Designing a nanobody against a 2-hydroxyacid dehydrogenase domain

The site posed a problem of mixed chemistry. Exposed leucine, valine and proline side chains lay close to arginines and aspartates, so a binder had to cover nonpolar surface while accommodating charges of both signs. The target was a D-isomer specific 2-hydroxyacid dehydrogenase catalytic domain-containing protein from Streptomycetaceae, and the binder was a 119-residue nanobody. All structures and binding effects described here were computed, and none was measured.

Target sequence: MEILAYGVQADERPLLAAAFEGRHALRALDVFLNHDTAPLAVGHPVVSSSVNDVLDAETLGVLATGGTKLIAQRSTGFNNIDLDAAAELGLTVARVSYYSPYAVA

Starting nanobody: QVQLVESGGGLVQAGGSLRLSCGASGTIFDAVQLGWYRQASGKQRELVASILINGNTLYADSVKGRFTISRDNAKNTVYLQMNSLKPEDTAVYYCKAVFRRDYSPALYWGQGTQVTVSS

Predicted structure:
């Protein structure tokens, strides 16, 4: 299962790429999640986000239509996520410590 | 570089139908999203319909049951069939294509086609 992570900073990218070398367990994007970038998540049941990502109803609709089941938020707050829309779409929203490569397996 | 050109817009009476076409200058087979957006004067551009690379479709609530998005990969064309048109559907309609370029999206927009629905 390949997790798609949005909004991963450029300075973090080599660390994440090295941690997942040859496994393809995590794919990291530097672009933020919004309705324009959500189509990149097609084929990824798990999408990881943080506070700067825009998970409004339109974005969540694209994710759900593309097969996303779980949104793993890497931040302490959920203010960027329309939780009512996520529930209506059958998406699970969870807070996770995303940064450790050993937790992703 | 992909260019998108919309056609099929025009003036139509309420209750009528139009079919919009969006021709691409290159292959659209691997587009992760093909979509139609619209922008009424003085308003933000909004999603109308989208078809994703997995084949699934998404529609704005305001157009469900009236509009149908489809694609023809052999012709590099995406369509929007608009039935039971209402004056509220009046807008410039834009075609959008999103491609995966390694770890980044590549987004392309058409120039738009005007749809005007009269009472």
């Amino acid at each position: 299962m390949e997790i798609l992570a949005y909004g991963v900073q450029a300075d973090e990218r080599p660390l994440l790429a090295a941690a997942f070398e040859g496994r393809h367990a995590l794919r990291a994007l530097d672009v933020f999640l919004n309705h324009d970038t959500a189509p990149l998540a097609v084929g990824h049941p798990v999408v990881s986000s943080s506070v700067n990502d825009v998970l409004d109803a339109e974005t969540l609709g694209v994710l759900a239509t593309g097969g996303t089941k779980l949104i793993a938020q890497r931040s302490t707050g959920f203010n960027n996520i329309d939780l009512d829309a996520a529930a209506e779409l059958g998406l699970t929203v969870a807070r996770v410590s995303y940064y450790s490569p050993y937790a992703v397996a | 570089q992909v260019q998108l050109v919309e056609s099929g817009g025009g003036l139509v009476q309420a209750g009528g139908s139009l079919r919009l076409s969006c021709g691409a200058s290159g292959t659209i087979f691997d587009a992760v999203q093909l979509g139609w957006y619209r922008q009424a004067s003085g308003k933000q551009r909004e999603l109308v319909a989208s078809i994703l690379i997995n084949g699934n479709t998404l529609y704005a609530d305001s157009v469900k049951g009236r509009f149908t998005i489809s694609r023809d990969n052999a012709k590099n064309t995406v369509y929007l069939q608009m039935n039971s048109l209402k004056p509220e559907d009046t807008a410039v309609y834009y075609c959008k294509a999103v491609f995966r370029r390694d770890y980044s999206p590549a987004l392309y927009w058409g120039q738009g086609t005007q749809v005007t629905v009269s009472s």

Residues are numbered sequentially along each chain, without an antibody numbering scheme. In the starting model, the binder's CDR1 rested on target P39, its CDR2 covered target V42, V62 and T65, and its CDR3 reached target R13, L29, V31, D36 and L40. Every replacement was made in the binder, and each mutant was built on and compared with the best design so far, called the incumbent.

Mutant 1. For L52F/Y103D, predicted affinity was severely compromised. In CDR2, L52 had nestled against target V42, V62 and T65, while Y103 in CDR3 had lain against target R13 and L29. The mutant yielded no reliable bound structure. Crowding by phenylalanine or removal of the tyrosine ring could have been responsible, and the pair did not distinguish them.

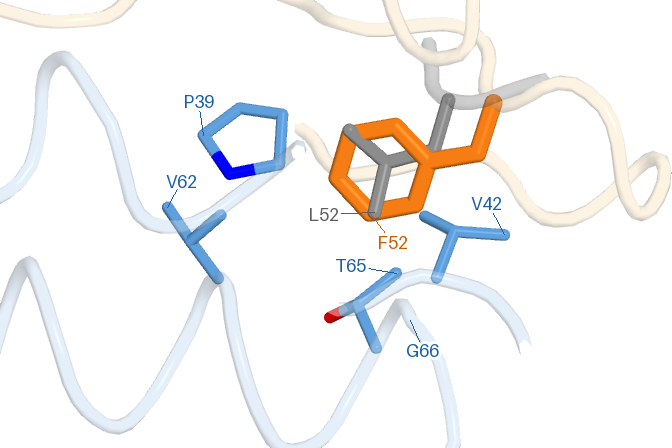
L52F beside target P39, V42, V62 and T65, with the old side chain gray, the new one orange and target residues blue. These views use one predicted model apiece and draw its polar contacts as dashes; some don't hold up in repeat predictions, and the text doesn't count them.

Mutant 2. After L52I/R100Q, the binder showed a large predicted loss of affinity, and it could not be placed with confidence. Isoleucine kept position 52 nonpolar but moved the branch nearer the backbone. In CDR3, R100 had lain against target L40 and hydrogen-bonded to its backbone, which the shorter glutamine may have been unable to do. Either replacement could have mattered.

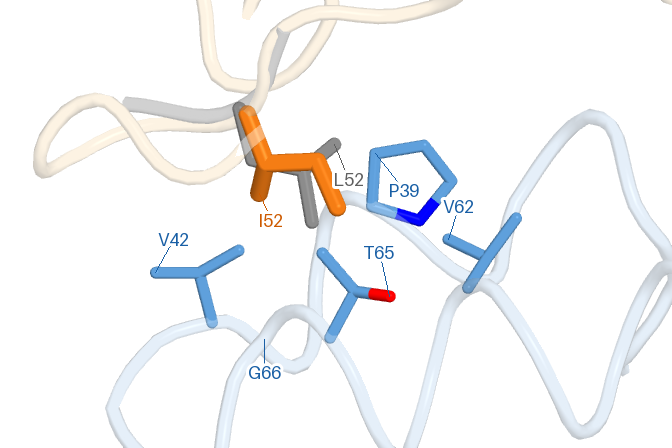
L52I, laid onto the earlier design's pose, near target V42, V62 and T65.

Mutant 3. Swapped into the incumbent, L52R/N54L sharply impaired predicted binding and left no dependable pose. In CDR2, N54 had touched target V42 and hydrogen-bonded to the backbone of target T65. Leucine has no side-chain group for such a bond, and arginine brought charge to the largely nonpolar patch under position 52, so both were plausible liabilities.

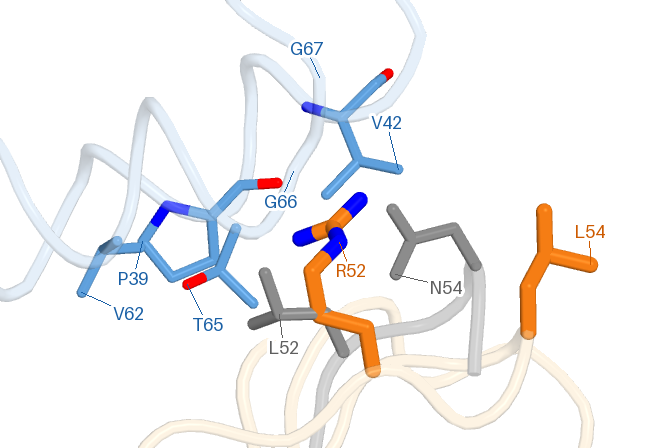
L52R/N54L, laid onto the earlier design's pose, near target V42, V62 and T65.

Mutant 4. With N54Q, predicted affinity was badly compromised. Glutamine retained the amide and added only a methylene, yet the model no longer settled on a complex. This single replacement suggested that the hydrogen bond to the target's T65 backbone depended on the exact reach of asparagine.

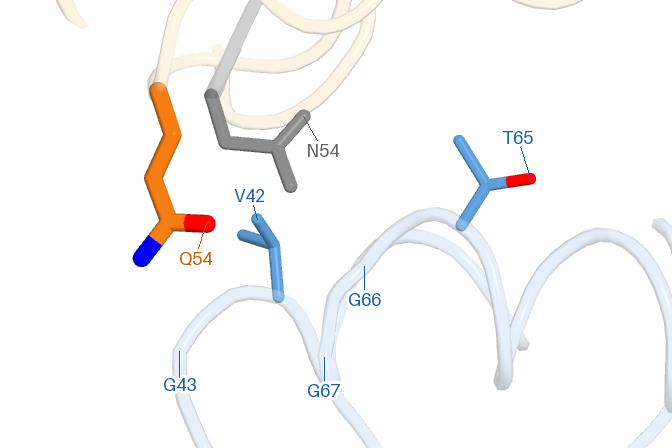
N54Q near target V42, T65 and G66.

Mutant 5. After L52D/S104R, the binder lost predicted affinity, and its position became uncertain. Aspartate offered a carboxylate where leucine had covered target V42, V62 and T65, probably a costly group to bury. In CDR3, S104 had only grazed target D30 and L40. Arginine might have paired with that aspartate, but no benefit was evident in this combination.

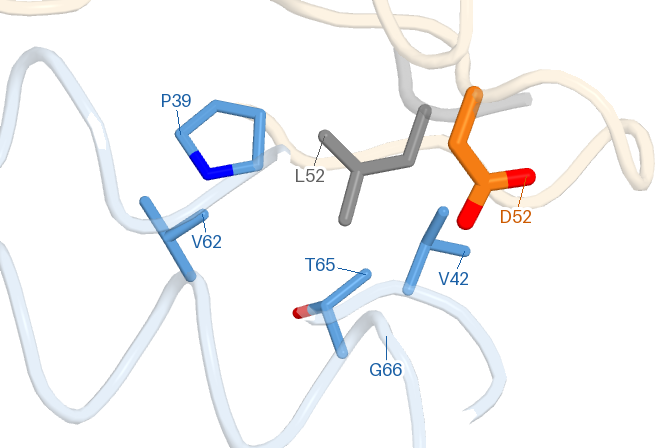
L52D near target V42, V62 and T65.

Mutant 6. Introduced into the incumbent, P105A boosted predicted binding. The CDR3 proline had contacted target V31 and L40, whereas alanine kept only L40, so its own contacts did not explain the gain. Removing the proline ring may have let the loop settle differently: in the new model, binder Y103 and S104 both hydrogen-bonded to target D30. This mutant became the incumbent.

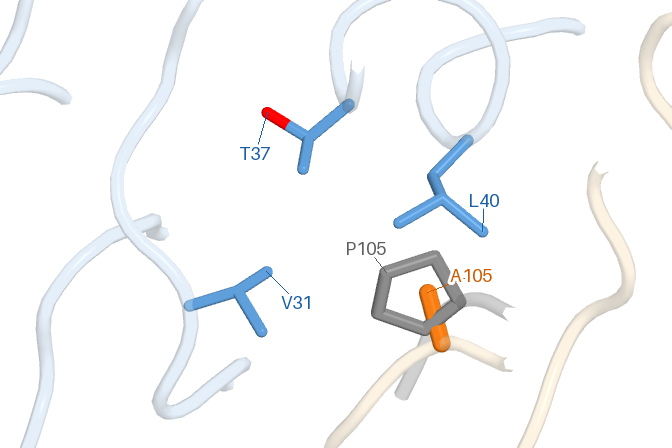
P105A near target V31, T37 and L40.

Mutant 7. For N54Y/N56P, modelled affinity was severely compromised. Both CDR2 asparagines had hydrogen-bonded to the backbone of target T65. Tyrosine still leaned on target V42, and binder V32 gained contact there too, but proline scarcely reached T65 and both bonds disappeared. The added nonpolar contact apparently could not make up for them.

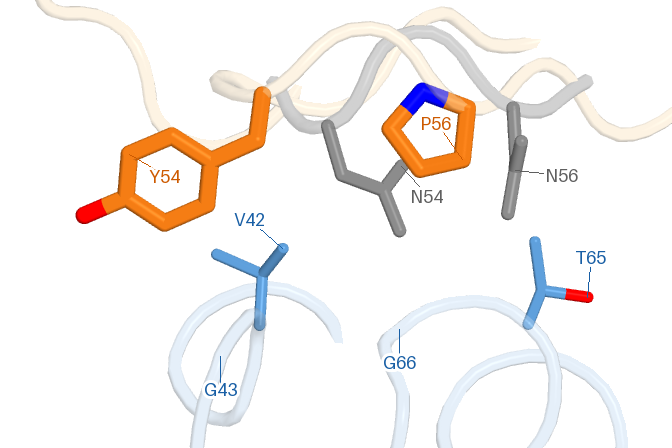
N54Y/N56P near target V42, T65 and G66.

Mutant 8. After Y103D, the binder stood at about parity with the incumbent in predicted affinity. Aspartate exchanged the ring's contact with target R13 for a salt bridge and kept the backbone-to-backbone hydrogen bond with target D30. Elsewhere, binder V98 lost contact with target L40, and binder R100 lost a bond to the target's V42 backbone. Gains and losses may have cancelled, and the replacement was not retained.

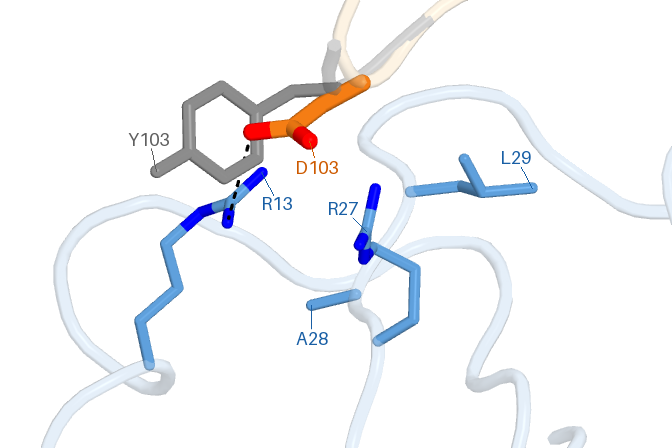
Y103D near target R13, R27 and L29.

Mutant 9. Swapped into the incumbent, L52F/T57I impaired predicted binding. Phenylalanine kept leucine's contacts with target P39, V42 and T65 and also reached V62, while CDR2 position 57 only brushed target T65 before and after. However, binder N54 lost its bond to the T65 backbone. The larger ring may have displaced the loop, though T57I could not be excluded.

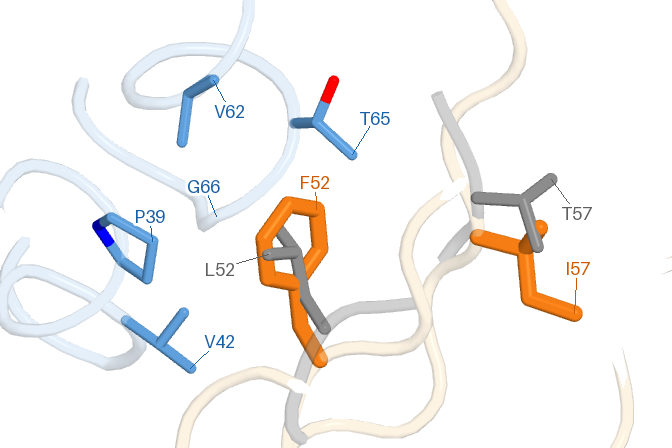
L52F/T57I near target P39, V42, V62 and T65.

Mutant 10. With L58V, predicted affinity was compromised. This CDR2 leucine had rested on target V62, and valine met target T65 instead. Binder R100 also lost its bond to the target's V42 backbone. Valine was probably too short to cover V62, despite being similarly nonpolar.

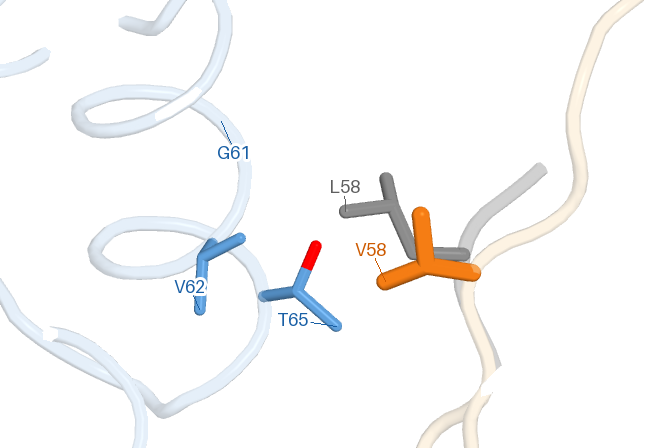
L58V near target G61, V62 and T65.

Mutant 11. After S104W, the binder suffered a large predicted loss of affinity, with no trustworthy complex. In this incumbent, the serine had hydrogen-bonded to target D30. Tryptophan removed the hydroxyl and probably demanded more room than the loop had against the target.

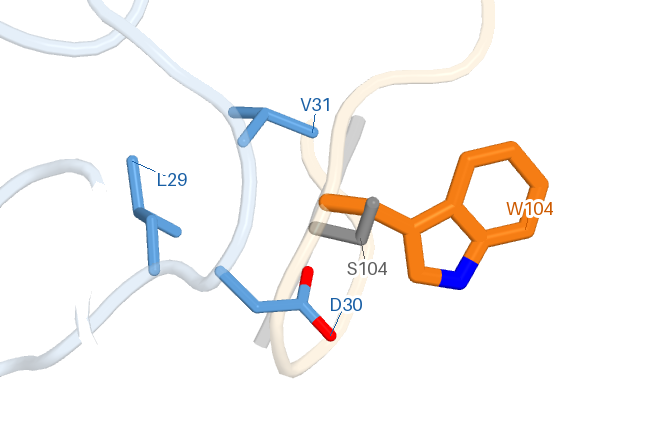
S104W near target L29, D30 and V31.

Mutant 12. Placed in the incumbent, L107F boosted predicted binding. Both side chains at this CDR3 position lay against target D36, and binder K96 actually lost a hydrogen bond to the D36 backbone. The broader ring may have fitted this surface better, but the contacts gave no clear explanation. L107F was carried forward with P105A.

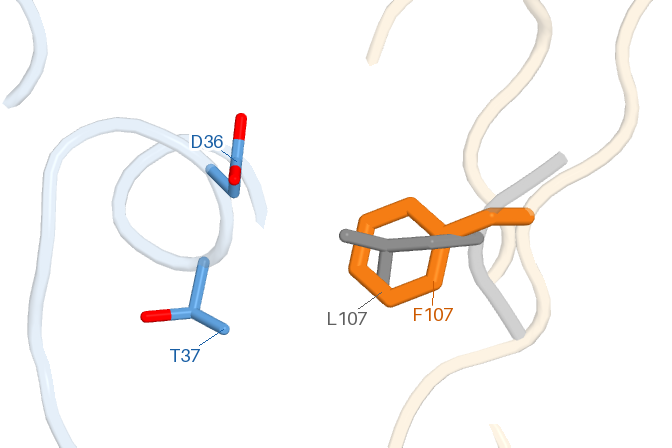
L107F near target D36 and T37.

Mutant 13. For F99L/Y103T, predicted affinity was essentially unaltered. In CDR3, F99 had made only glancing contact with target L40, and leucine made none consistently. Threonine gave up the contact with target R13, but kept the backbone bond with target D30 and added another hydrogen bond to that residue. The exchange appeared roughly even, and the incumbent stayed.

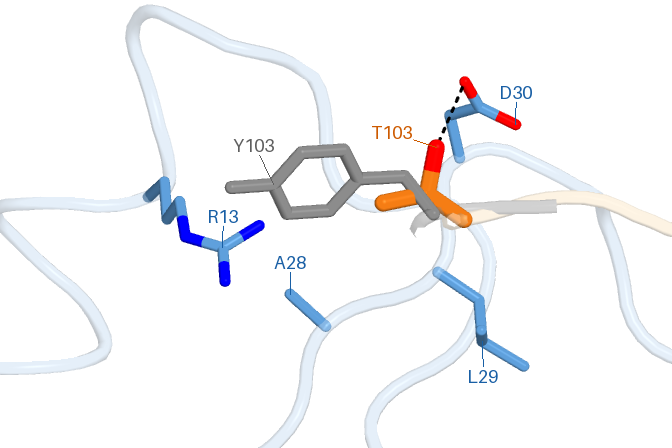
Y103T near target R13, L29 and D30.

Mutant 14. After N54R/Y103L, the binder showed a steep predicted loss of affinity and no credible pose. Y103 had contacted target R13 and shared a backbone bond with target D30, but its position had already tolerated smaller polar residues. The likelier cause was long arginine disrupting the bond from position 54 to the target's T65 backbone, although leucine was not tested alone.

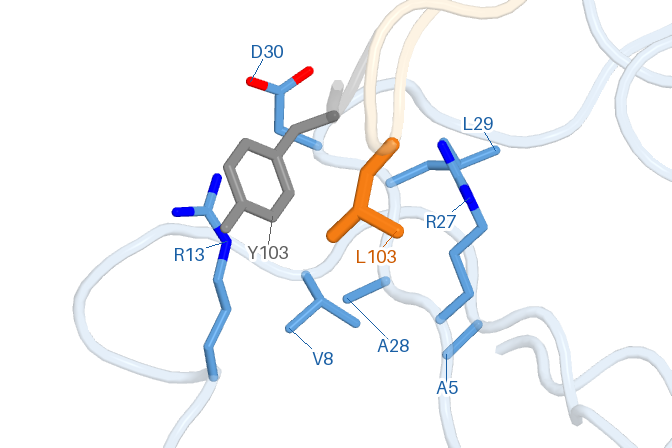
Y103L, laid onto the earlier design's pose, near target R13, L29 and D30.

Mutant 15. Swapped into the incumbent, N54Y/S104Y greatly impaired predicted binding, and the complex could not be modelled reliably. One tyrosine replaced the amide bonded to the target's T65 backbone. The other replaced a serine that now lightly touched target L29, D30, V31 and L40. Both positions had fared badly with larger residues, so either could have sufficed.

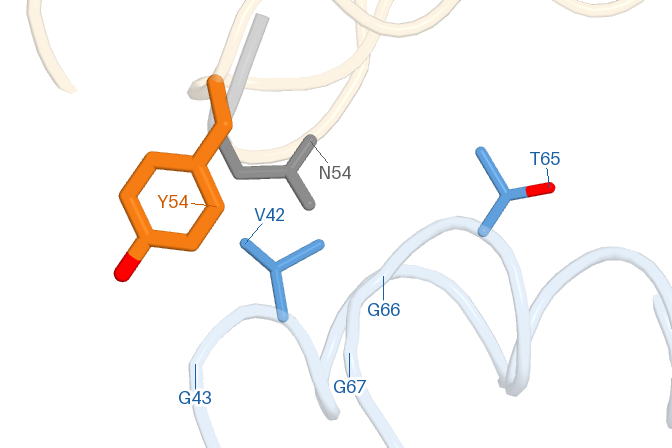
N54Y near target V42, T65 and G66.

Mutant 16. With R100L/S104V, predicted affinity was severely compromised, and no convincing pose remained. R100 had lain against target R27 and L40 and hydrogen-bonded to target H44 and the L40 backbone. Leucine removed a like-charge approach to R27 but also the polar side-chain groups. Valine, meanwhile, put a branched nonpolar group in the serine's place beside target D30. Their effects could not be separated.

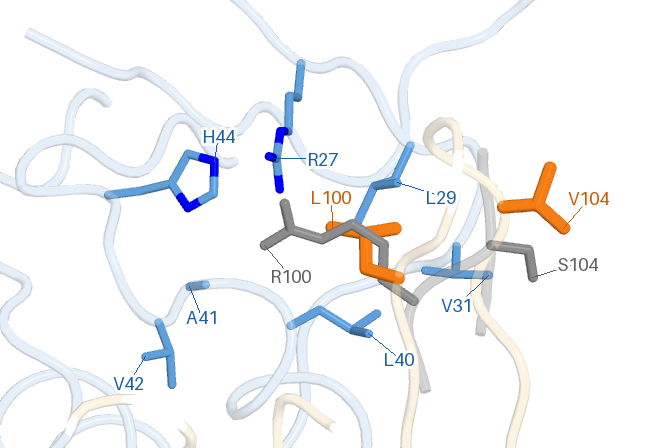
R100L/S104V near target R27, V31, L40 and H44.

Mutant 17. After Q33D/Y103D, the binder gained predicted affinity. In CDR1, D33 rested on target P39 just as glutamine had. D103 kept the backbone bond with target D30 and formed salt bridges with target R13 and R27, while binder D102 gained a backbone hydrogen bond to R27. Charge complementarity was a plausible explanation, but Y103D alone had been neutral before L107F, and Q33D was never isolated. Both were carried forward.

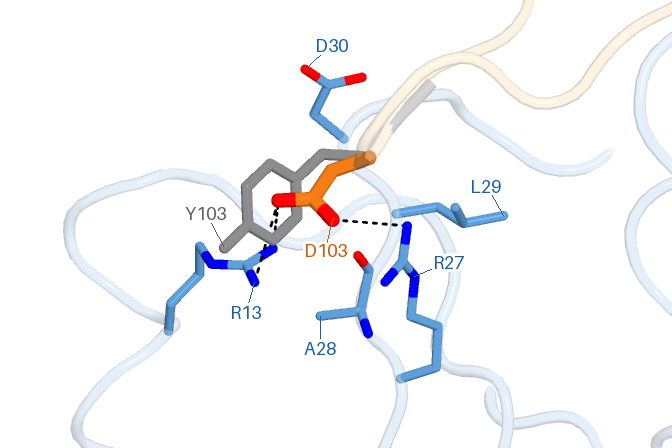
Y103D near target R13, R27 and D30.

Mutant 18. Introduced into the incumbent, R100Y drastically impaired predicted binding and left the pose unresolved. Although arginine had sat near the like-charged target R27, it had also lain against target L40 and bonded to its backbone. This single replacement suggested that those interactions outweighed the repulsion, and that a rigid ring could not reproduce them.

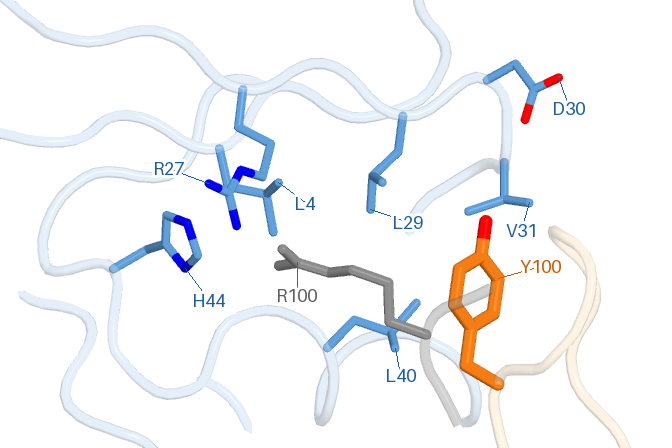
R100Y near target R27, L40 and H44.

The best design overall was mutant 17, carrying Q33D/Y103D/P105A/L107F. Its predicted binding was far better than that of the starting nanobody, and its interface was modelled with confidence.

Final nanobody: QVQLVESGGGLVQAGGSLRLSCGASGTIFDAVDLGWYRQASGKQRELVASILINGNTLYADSVKGRFTISRDNAKNTVYLQMNSLKPEDTAVYYCKAVFRRDDSAAFYWGQGTQVTVSS

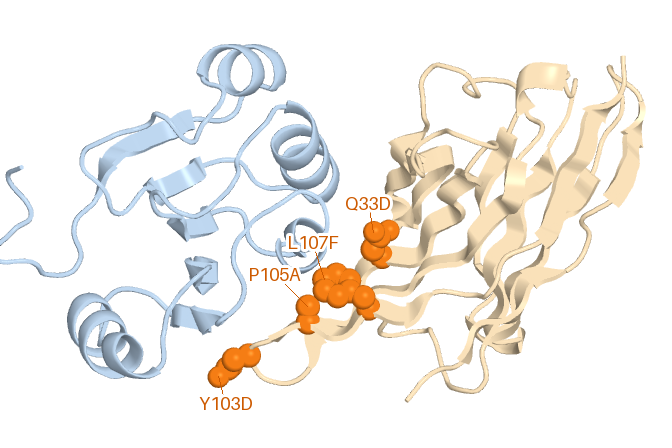
The whole final complex, with the target pale blue, the binder pale orange and side chains that differ from the start as orange spheres.

Taken together, the predictions favored a CDR2 that covered target P39, V42, V62 and T65 with leucines at binder positions 52 and 58 and isoleucine at 53. Asparagines at 54 and 56 supplied hydrogen bonds to the target's T65 backbone, and V32 and D33 in CDR1 rested on target P39.

In CDR3, they favored arginine at 100 against target L40, small residues at 104 and 105, and phenylalanine at 107 beside target D36, with which binder K96 formed a salt bridge. Position 103 was more permissive. Aspartate there complemented target R13 and R27, though a gain appeared only alongside Q33D in the L107F background.

The predictions argued against enlarging N54 or S104, shortening L58, and replacing R100 with an uncharged residue. Every mutant that changed L52 also fared worse, although each carried a second replacement. On this target, extra nonpolar contact was not expected to repay the loss of well-placed hydrogen bonds to the backbone.